Engineer: Our target is a DsbA family protein from Alphaproteobacteria, possibly one domain of it: MIPHLVYFADPMCSWCWGFSPAIDAIARSHPDLPIRLVLGGLRPFTETPMDEQAKAKTRQHWQHVEAASGQPFDYGFFDRESFVYDTEPAARAVVAARRLDAGHAFPLNRRIAHAFYAENRDVTDPNVLISLAAEEGLEAEAFAAVLNDDATREETLADFAVSQASGVTGFPTLVAGPAAENRADYVAVAIGFRQTEAVLEAVGQFLRNNAS

The starting binder is a 125-residue nanobody: DVQLVESGGGLVQPGGSLRLSCAASGRISFGTPMGWFRQAPGKEREFVVAIVGRIIINDAVSLEGRFTISRDNAKNTVYLQINSLRPEDTAVYYCASAKGPDLRDASIPESYDYWGQGTLVTVSS

In silico complex, binder last:
């Protein structure tokens, strides 16, 4: 129909945190270009706490993301003795925000990522998620009710299924569509992390191709 | 295992168009990467375009939108439409597919498991 972007992401994905400046730059440069957020489900329903080997690998991973993106990281995270890296609650929080007011999905997604990576807050905790939603202007009681609603849980699983059905195996993934008039296809803008300048160039090319 | 056979190459004038076909011997699942690559004499194999599910992957700033991939699932065939042909488009064009559904690195030849024998496109100078 009209040109738009689809962003497959997870608020607890480090490369998505690194990609935040590119998303911000798109919104500034193209304020009328719709961006739909799909919660991709990085590690939903994980039950086992991180061991020291997993912490060491994750620390190196965060260092690579920081070097590539310039995004801030609070490495005090790795001092936690027992952390279960379950990405479902934070993803569901973003879906809950979307259900209450579609315009809150991106602000809350960004706020959760900042809280997790830059502030060392436990965003798997529903009380932390409710507090972050309140900071973003959602009423705490209404948000908590929607967060716990079975329909919200089902919609979150549906987002995960959309990502899988689209062939998305990693995050971030940014696509633009429709690829052409009368086609339901999308064109990849970014598969994985890319520098902001390259992303803006790809969005610009897509828009020029669709102006005809 | 999948066998891929390209067809539709030939000699064309600059500014002309061609449609290449890639017929697969077995069903290609919806999420399986299908890609087009090309190799000019003395050059490395170059990515042209791929499709994974509904997502088209272009490394196409240099290609300026002249290359369009499409798929006909009923015929188990992938197409490459090439418009506004230029002499530098002269190459052997290859179709490729990967084994399973994967959006990873669809632009990298090493990610593909099955390759056709190629079809030659010559654009007169």
């Amino acid at each position: 129909m009209i040109p738009h972007l689809v962003y497959f992401a997870d608020p607890m994905c480090s490369w998505c945190w690194g990609f935040s400046p590119a998303i911000d730059a798109i919104a500034r440069s193209h304020p009328d270009l719709p961006i739909r957020l799909v919660l991709g489900g990085l590690r939903p329903f994980t039950e086992t706490p991180m061991d020291e080997q997993a912490k060491a690998k994750t620390r190196q991973h965060w260092q690579h993301v920081e070097a590539a993106s310039g995004q801030p990281f609070d490495y005090g995270f790795f001092d936690r003795e027992s952390f279960v890296y379950d990405t479902e609650p934070a993803a569901r929080a973003v879906v809950a925000a979307r259900r209450l007011d579609a315009g809150h999905a991106f602000p809350l997604n960004r706020r959760i990522a900042h809280a997790f990576y830059a502030e060392n807050r436990d965003v798997t905790d529903p009380n932390v998620l409710i507090s972050l939603a309140a900071e973003e202007g959602l009423e705490a009681e209404a948000f908590a009710a929607v967060l716990n609603d079975d329909a919200t849980r089902e919609e979150t699983l549906a987002d995960f299924a959309v990502s899988q059905a689209s062939g998305v195996t990693g995050f971030p993934t940014l696509v633009a569509g429709p690829a052409a008039e009368n086609r339901a296809d999308y064109v990849a803008v970014a598969i994985g992390f890319r520098q902001t300048e390259a992303v803006l160039e790809a969005v610009g090319q897509f828009l020029r191709n669709n102006a005809s | 295992d999948v066998q891929l056979v390209e067809s539709g190459g030939g000699l064309v004038q600059p500014g002309g168009s061609l449609r290449l076909s890639c017929a697969a011997s077995g069903r290609i699942s919806f999420g399986t990467p299908m890609g087009w690559f090309r190799q000019a004499p003395g050059k490395e194999r170059e990515f042209v375009v791929a499709i994974v599910g509904r997502i088209i992957i272009n490394d196409a700033v240099s290609l300026e939108g002249r290359f369009t991939i499409s798929r006909d699932n009923a015929k188990n065939t992938v197409y490459l439409q090439i418009n506004s042909l230029r002499p530098e488009d002269t190459a052997v064009y290859y179709c490729a597919s990967a084994k399973g559904p994967d959006l990873r690195d669809a632009s990298i030849p090493e990610s593909y498991d099955y390759w056709g024998q190629g079809t030659l496109v010559t654009v007169s100078s």

How does it sit?

Analyst: CDR2 lies along a target strand, with backbone hydrogen bonds from Arg54 to the target's Tyr186 and from Ile56 to Tyr186 and Ala188. Between them, Ile55 rests against the target's Ser166, Val175 and Ala188. In CDR3, Asp102 hydrogen-bonds to Thr169 in a target loop, while Leu103 touches Gly167, Val168 and Ile191. Numbering is sequential along each chain, not by an antibody scheme. However believable they seem, all structures and binding effects here are computed, not measured.

Engineer: What do R54S and I56V do together in CDR2?

Analyst: This mutant is predicted to diminish binding sharply. Both positions paired with the target strand, Arg54 also touching the target's Ala184, and Ile56 its Asp185 and Val187. Now no reliable pose emerges, so the contacts cannot tell us which substitution is responsible.

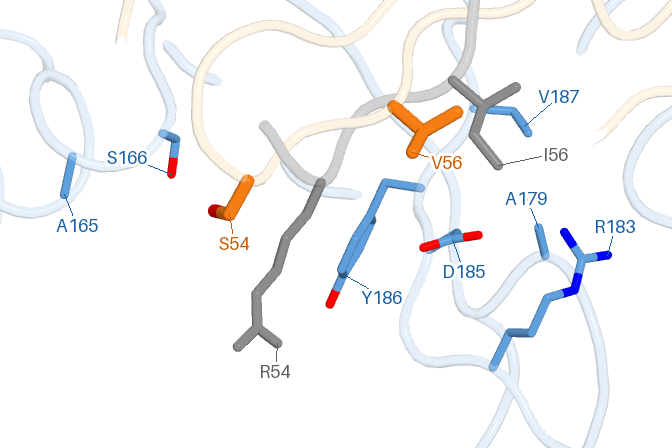
R54S and I56V near the target's Asp185, Tyr186 and Val187, with old side chains gray, new ones orange and target residues blue. Here and below, any dashes link polar atoms that lie close in one sampled model; the text goes by what most predictions agree on, which may be fewer bonds.

Engineer: And D102Y, in CDR3?

Analyst: It is predicted to diminish binding greatly. Asp102 hydrogen-bonded to the target's Thr169, whereas the tyrosine mutant has no dependable placement. A large ring may not fit beside that loop.

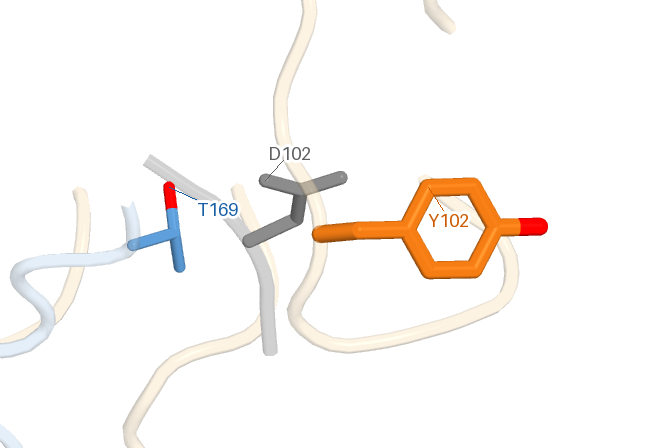
D102Y beside the target's Thr169.

Engineer: What about G53S in CDR2 with P101V in CDR3?

Analyst: The pair is predicted to boost binding. Gly53 had no lasting contact, but Ser53 reaches a target helix, hydrogen-bonding to the backbone of Ala165 and touching Ser166. Position 101 stays off the target, while the binder's Ile57 and Arg104 gain contact with Ile191. Serine's hydroxyl plausibly helps, though replacing proline could also reshape CDR3. This becomes the parent sequence, the best so far and the basis for comparison.

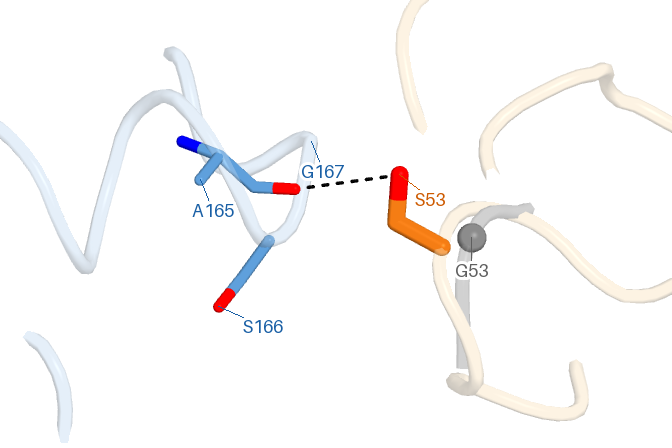
G53S near the target's Ala165, Ser166 and Gly167.

Engineer: How do I57V and N58Y fare in CDR2?

Analyst: They are predicted to boost binding, and both join the parent sequence. Val57 keeps isoleucine's contact with the target's Ile191, and Tyr58 lies against Val187, which asparagine only grazed. Framework Val61 gains the target's Gln205, while Leu103 loses its packing against Gly167 and Val168. Covering a nonpolar valine with a ring seems favorable, but neither substitution is isolated.

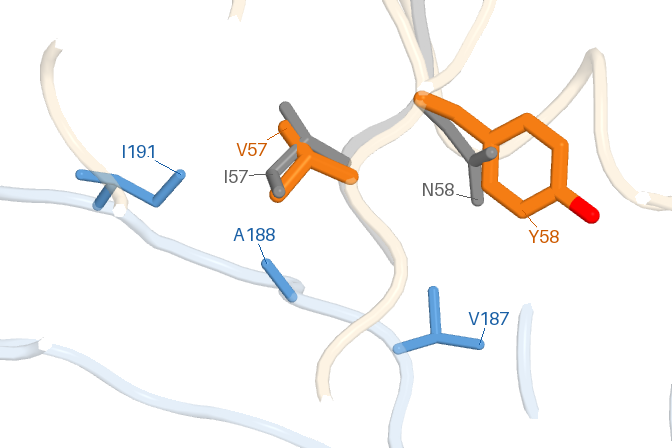
I57V and N58Y by the target's Val187, Ala188 and Ile191.

Engineer: Suppose we take D102S.

Analyst: Predicted binding is essentially unchanged, so the parent sequence stays. Ser102 touches the target's Thr169 without aspartate's hydrogen bond, and a few contacts shift elsewhere. That bond appears dispensable when the replacement is small.

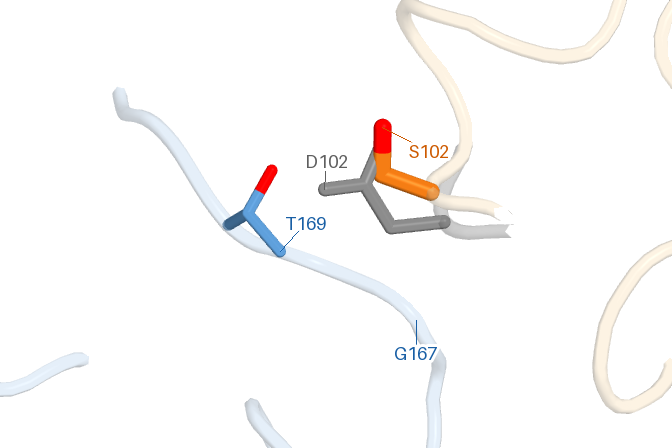
D102S near the target's Gly167 and Thr169.

Engineer: What happens with I56A?

Analyst: It is predicted to leave binding about level, and is not kept. Ala56 loses isoleucine's packing against the target's Asp185 and Val187 but retains both backbone hydrogen bonds. The binder's Arg54 gains a salt bridge to Asp185. The main chain seems to do the important work at 56.

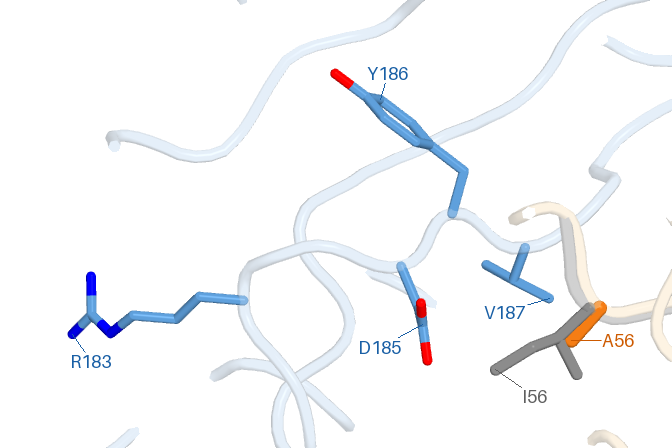
I56A alongside the target's Asp185, Tyr186 and Val187.

Engineer: And R54Q?

Analyst: Again, predicted binding hardly moves, and the parent sequence stands. Gln54 preserves the backbone pairing with the target's Tyr186 and adds a hydrogen bond to the backbone of Ala184. Arginine's charge looks unnecessary.

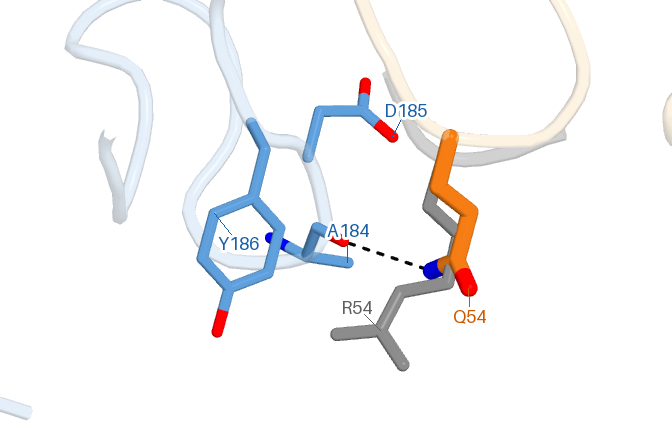
R54Q near the target's Ala184, Asp185 and Tyr186.

Engineer: What does D105L do in CDR3?

Analyst: This substitution is predicted to boost binding and enters the parent sequence. Neither aspartate nor leucine makes a persistent target contact, and framework Ile69 loses a hydrogen bond to the target's Arg183. The contacts don't explain the gain; an effect on CDR3's shape is one possibility.

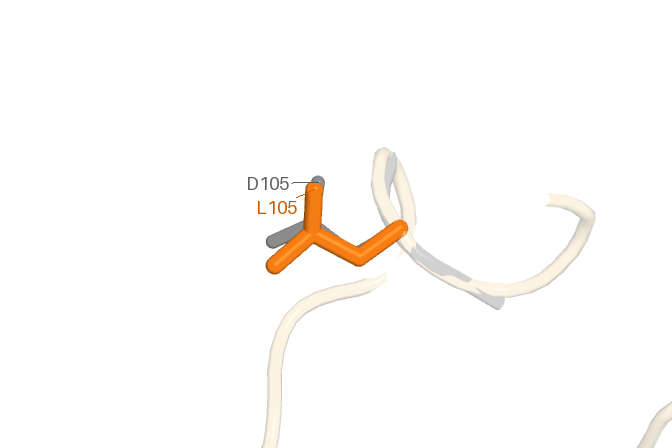
D105L, with no target residue close enough to be drawn.

Engineer: How about I56L with L103E?

Analyst: That mutant is predicted to diminish binding severely. In the parent sequence, Ile56 pairs with the target strand, while Leu103 makes a backbone hydrogen bond to Gly167 and touches Ile191. The nanobody now sits differently: Leu56 meets the target's Gly41, Pro44 and Phe160, and Glu103 meets its Trp15 and His61. A charge may be unwelcome in leucine's nonpolar site, though Leu56 could contribute.

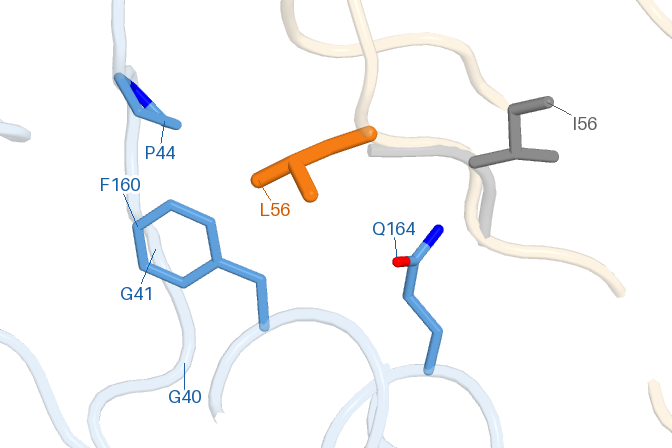
I56L, with the old binder laid onto the new pose, near the target's Gly41, Pro44 and Phe160.

Engineer: What of L103I and R104I, both in CDR3?

Analyst: Together they are predicted to diminish binding. Ile103 keeps leucine's contacts with the target's Gly167 and Ile191. Arg104 hydrogen-bonded to Thr169 and lay against Gly170 and Ile191, but Ile104 only brushes the latter two. Shorter reach at 104 may be the cost, although both positions changed.

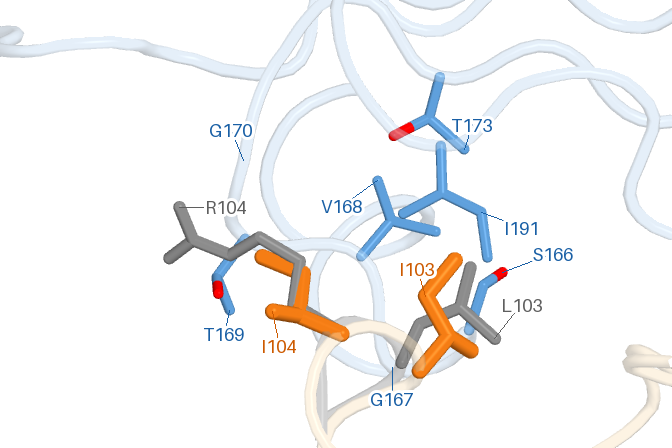
L103I and R104I by the target's Gly167, Thr169, Gly170 and Ile191.

Engineer: And Y58R with D102T?

Analyst: This combination is predicted to diminish binding. Arg58 trades tyrosine's contact with the target's Val187 for a salt bridge to Glu181. Thr102 touches Thr169 without aspartate's hydrogen bond, and the binder's Arg104 loses its own bond to Thr169. The salt bridge apparently cannot offset the combined losses.

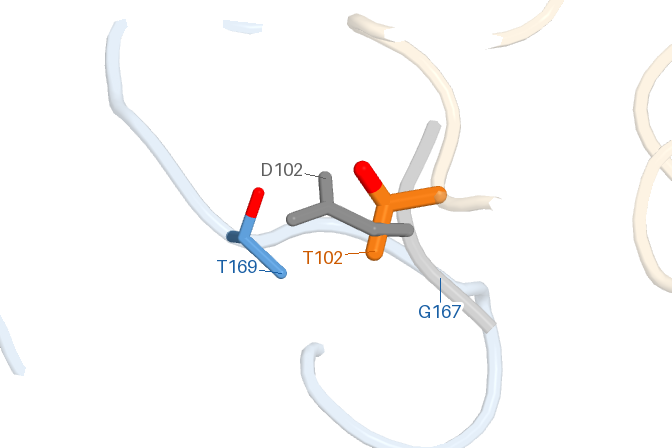
D102T beside the target's Gly167 and Thr169.

Engineer: What comes of S53G with L103F?

Analyst: They are predicted to diminish binding steeply. Returning to glycine removes Ser53's contacts with the target helix. Phe103 touches the target's Gly167, Val168, Thr173 and Ile191, but lacks leucine's backbone hydrogen bond to Gly167. Either loss could matter, and broader packing does not rescue the mutant.

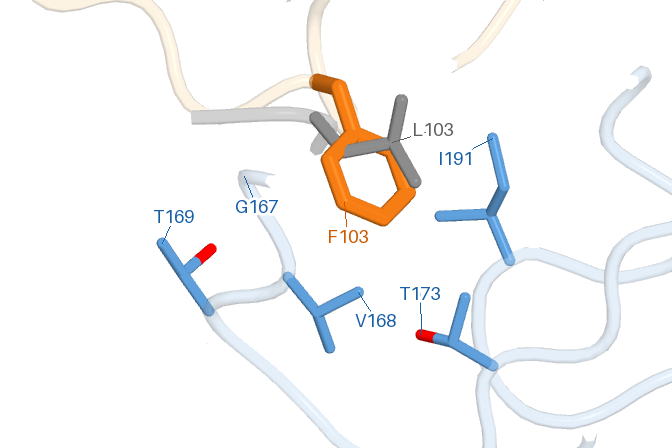
L103F among the target's Gly167, Val168, Thr173 and Ile191.

Engineer: How do R54M and Y58K compare?

Analyst: Predicted binding stays much the same, so neither is adopted. Met54 loses the hydrogen bond arginine makes to the target's Ala184 in this parent sequence, but still touches it and pairs with Tyr186. Lys58 gives up tyrosine's contact with Val187. Unless the effects cancel, neither original side chain is essential.

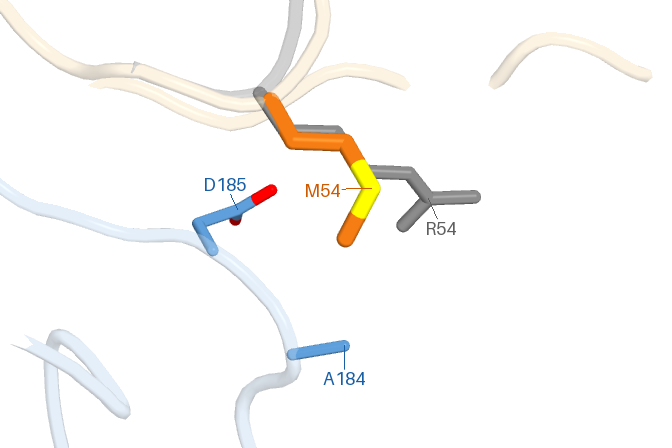
R54M near the target's Ala184 and Asp185.

Engineer: What about I56L with L103H?

Analyst: The mutant is predicted to diminish binding drastically. No trustworthy pose remains to replace Ile56's strand pairing or Leu103's hold on the target's Gly167 and Ile191. Histidine's polar ring may suit that site poorly, but I56L also accompanied L103E, so it remains a suspect.

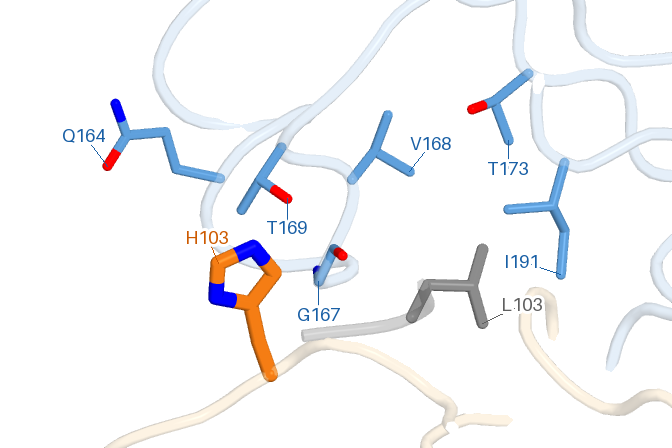
L103H, with the mutant laid onto the earlier design's pose, near the target's Gly167, Val168 and Ile191.

Engineer: And R104F alone?

Analyst: It is predicted to make little difference to binding, and the parent sequence is retained. Phe104 loses arginine's hydrogen bond to the target's Thr169 but spreads over Thr169, Gly170, Ile191 and Gly192. Covering this surface may matter more than carrying a charge.

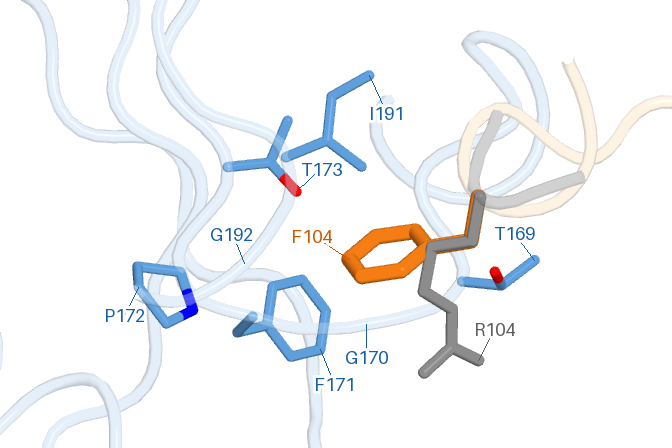
R104F against the target's Thr169, Gly170, Ile191 and Gly192.

Engineer: What do V52W and I55L do in CDR2?

Analyst: They are predicted to diminish binding substantially. Val52 skimmed the target's Ser166, while Trp52 finds no stable contact. Leu55 keeps isoleucine's contacts with Val175 and Ala188 and adds Tyr186 and Val187, but the binder's Ser53 loses the helix. Either added bulk or altered branching might displace CDR2.

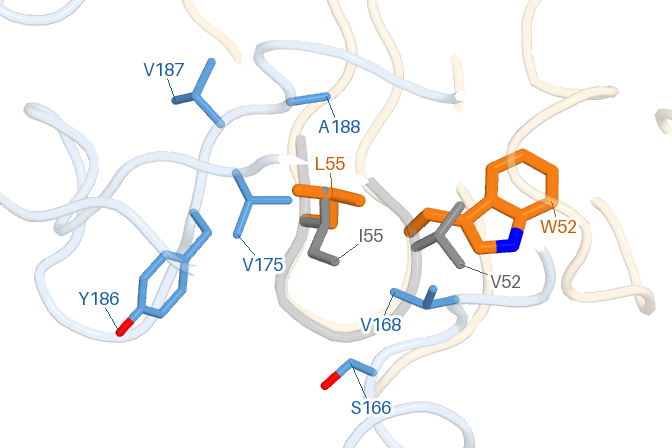
V52W and I55L near the target's Ser166, Val175, Tyr186 and Ala188.

Engineer: And S53T with L103F?

Analyst: This pair is predicted to diminish binding heavily. Thr53 still touches the target's Ser166, but its hydrogen bond moves from the backbone of Ala165 to that of Ser166. Phe103 again packs more widely without the bond to Gly167. Both Phe103 mutants fare badly, which suggests the ring fits poorly, though each also replaces Ser53.

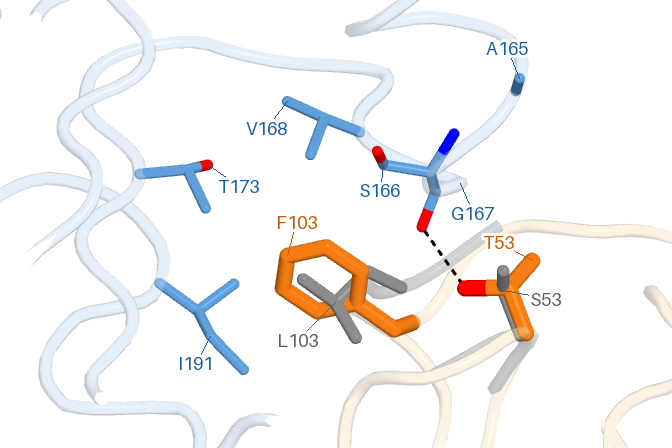
S53T and L103F near the target's Ala165, Ser166, Gly167 and Ile191.

Engineer: Which design comes out best?

Analyst: The one carrying G53S, I57V, N58Y, P101V and D105L. It has a confidently modelled interface and is predicted to bind far better than the start: DVQLVESGGGLVQPGGSLRLSCAASGRISFGTPMGWFRQAPGKEREFVVAIVSRIIVYDAVSLEGRFTISRDNAKNTVYLQINSLRPEDTAVYYCASAKGVDLRLASIPESYDYWGQGTLVTVSS

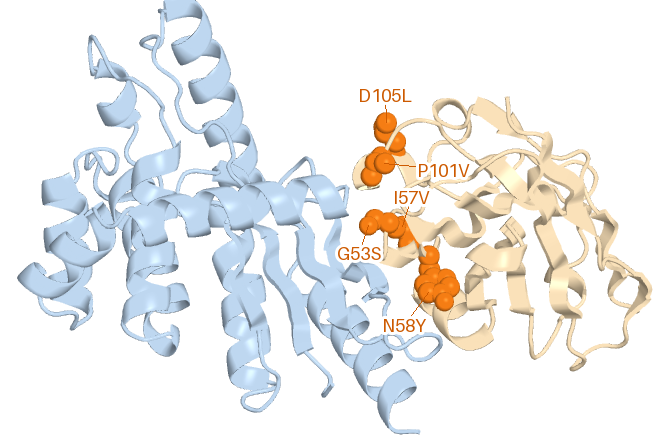
The whole final complex, target pale blue and binder pale orange, with side chains that differ from the start as orange spheres.

Engineer: So what does this target want from a binder?

Analyst: The predictions favor CDR2 backbone pairing from positions 54 and 56 to the target's Tyr186 and Ala188. Those side chains have some freedom: glutamine or methionine serves at 54, and alanine at 56. Around that pairing, they favor a small hydroxyl, Ser53, at the target helix, Ile55 against Val175 and Ala188, and Val57 against Ile191. Tyr58 covers Val187 but appears replaceable.

In CDR3, they favor aspartate or serine at 102, leucine at 103 beside the target's Gly167 and Ile191, and a far-reaching arginine or phenylalanine at 104. Leucine is preferred to aspartate at 105, despite making no steady contact.

The predictions argue against tyrosine at 102. They also caution against charged or aromatic residues at 103, replacing Ser53, leucine at 56, and the pairs R54S with I56V, V52W with I55L, L103I with R104I, and Y58R with D102T, although all that evidence comes from double substitutions.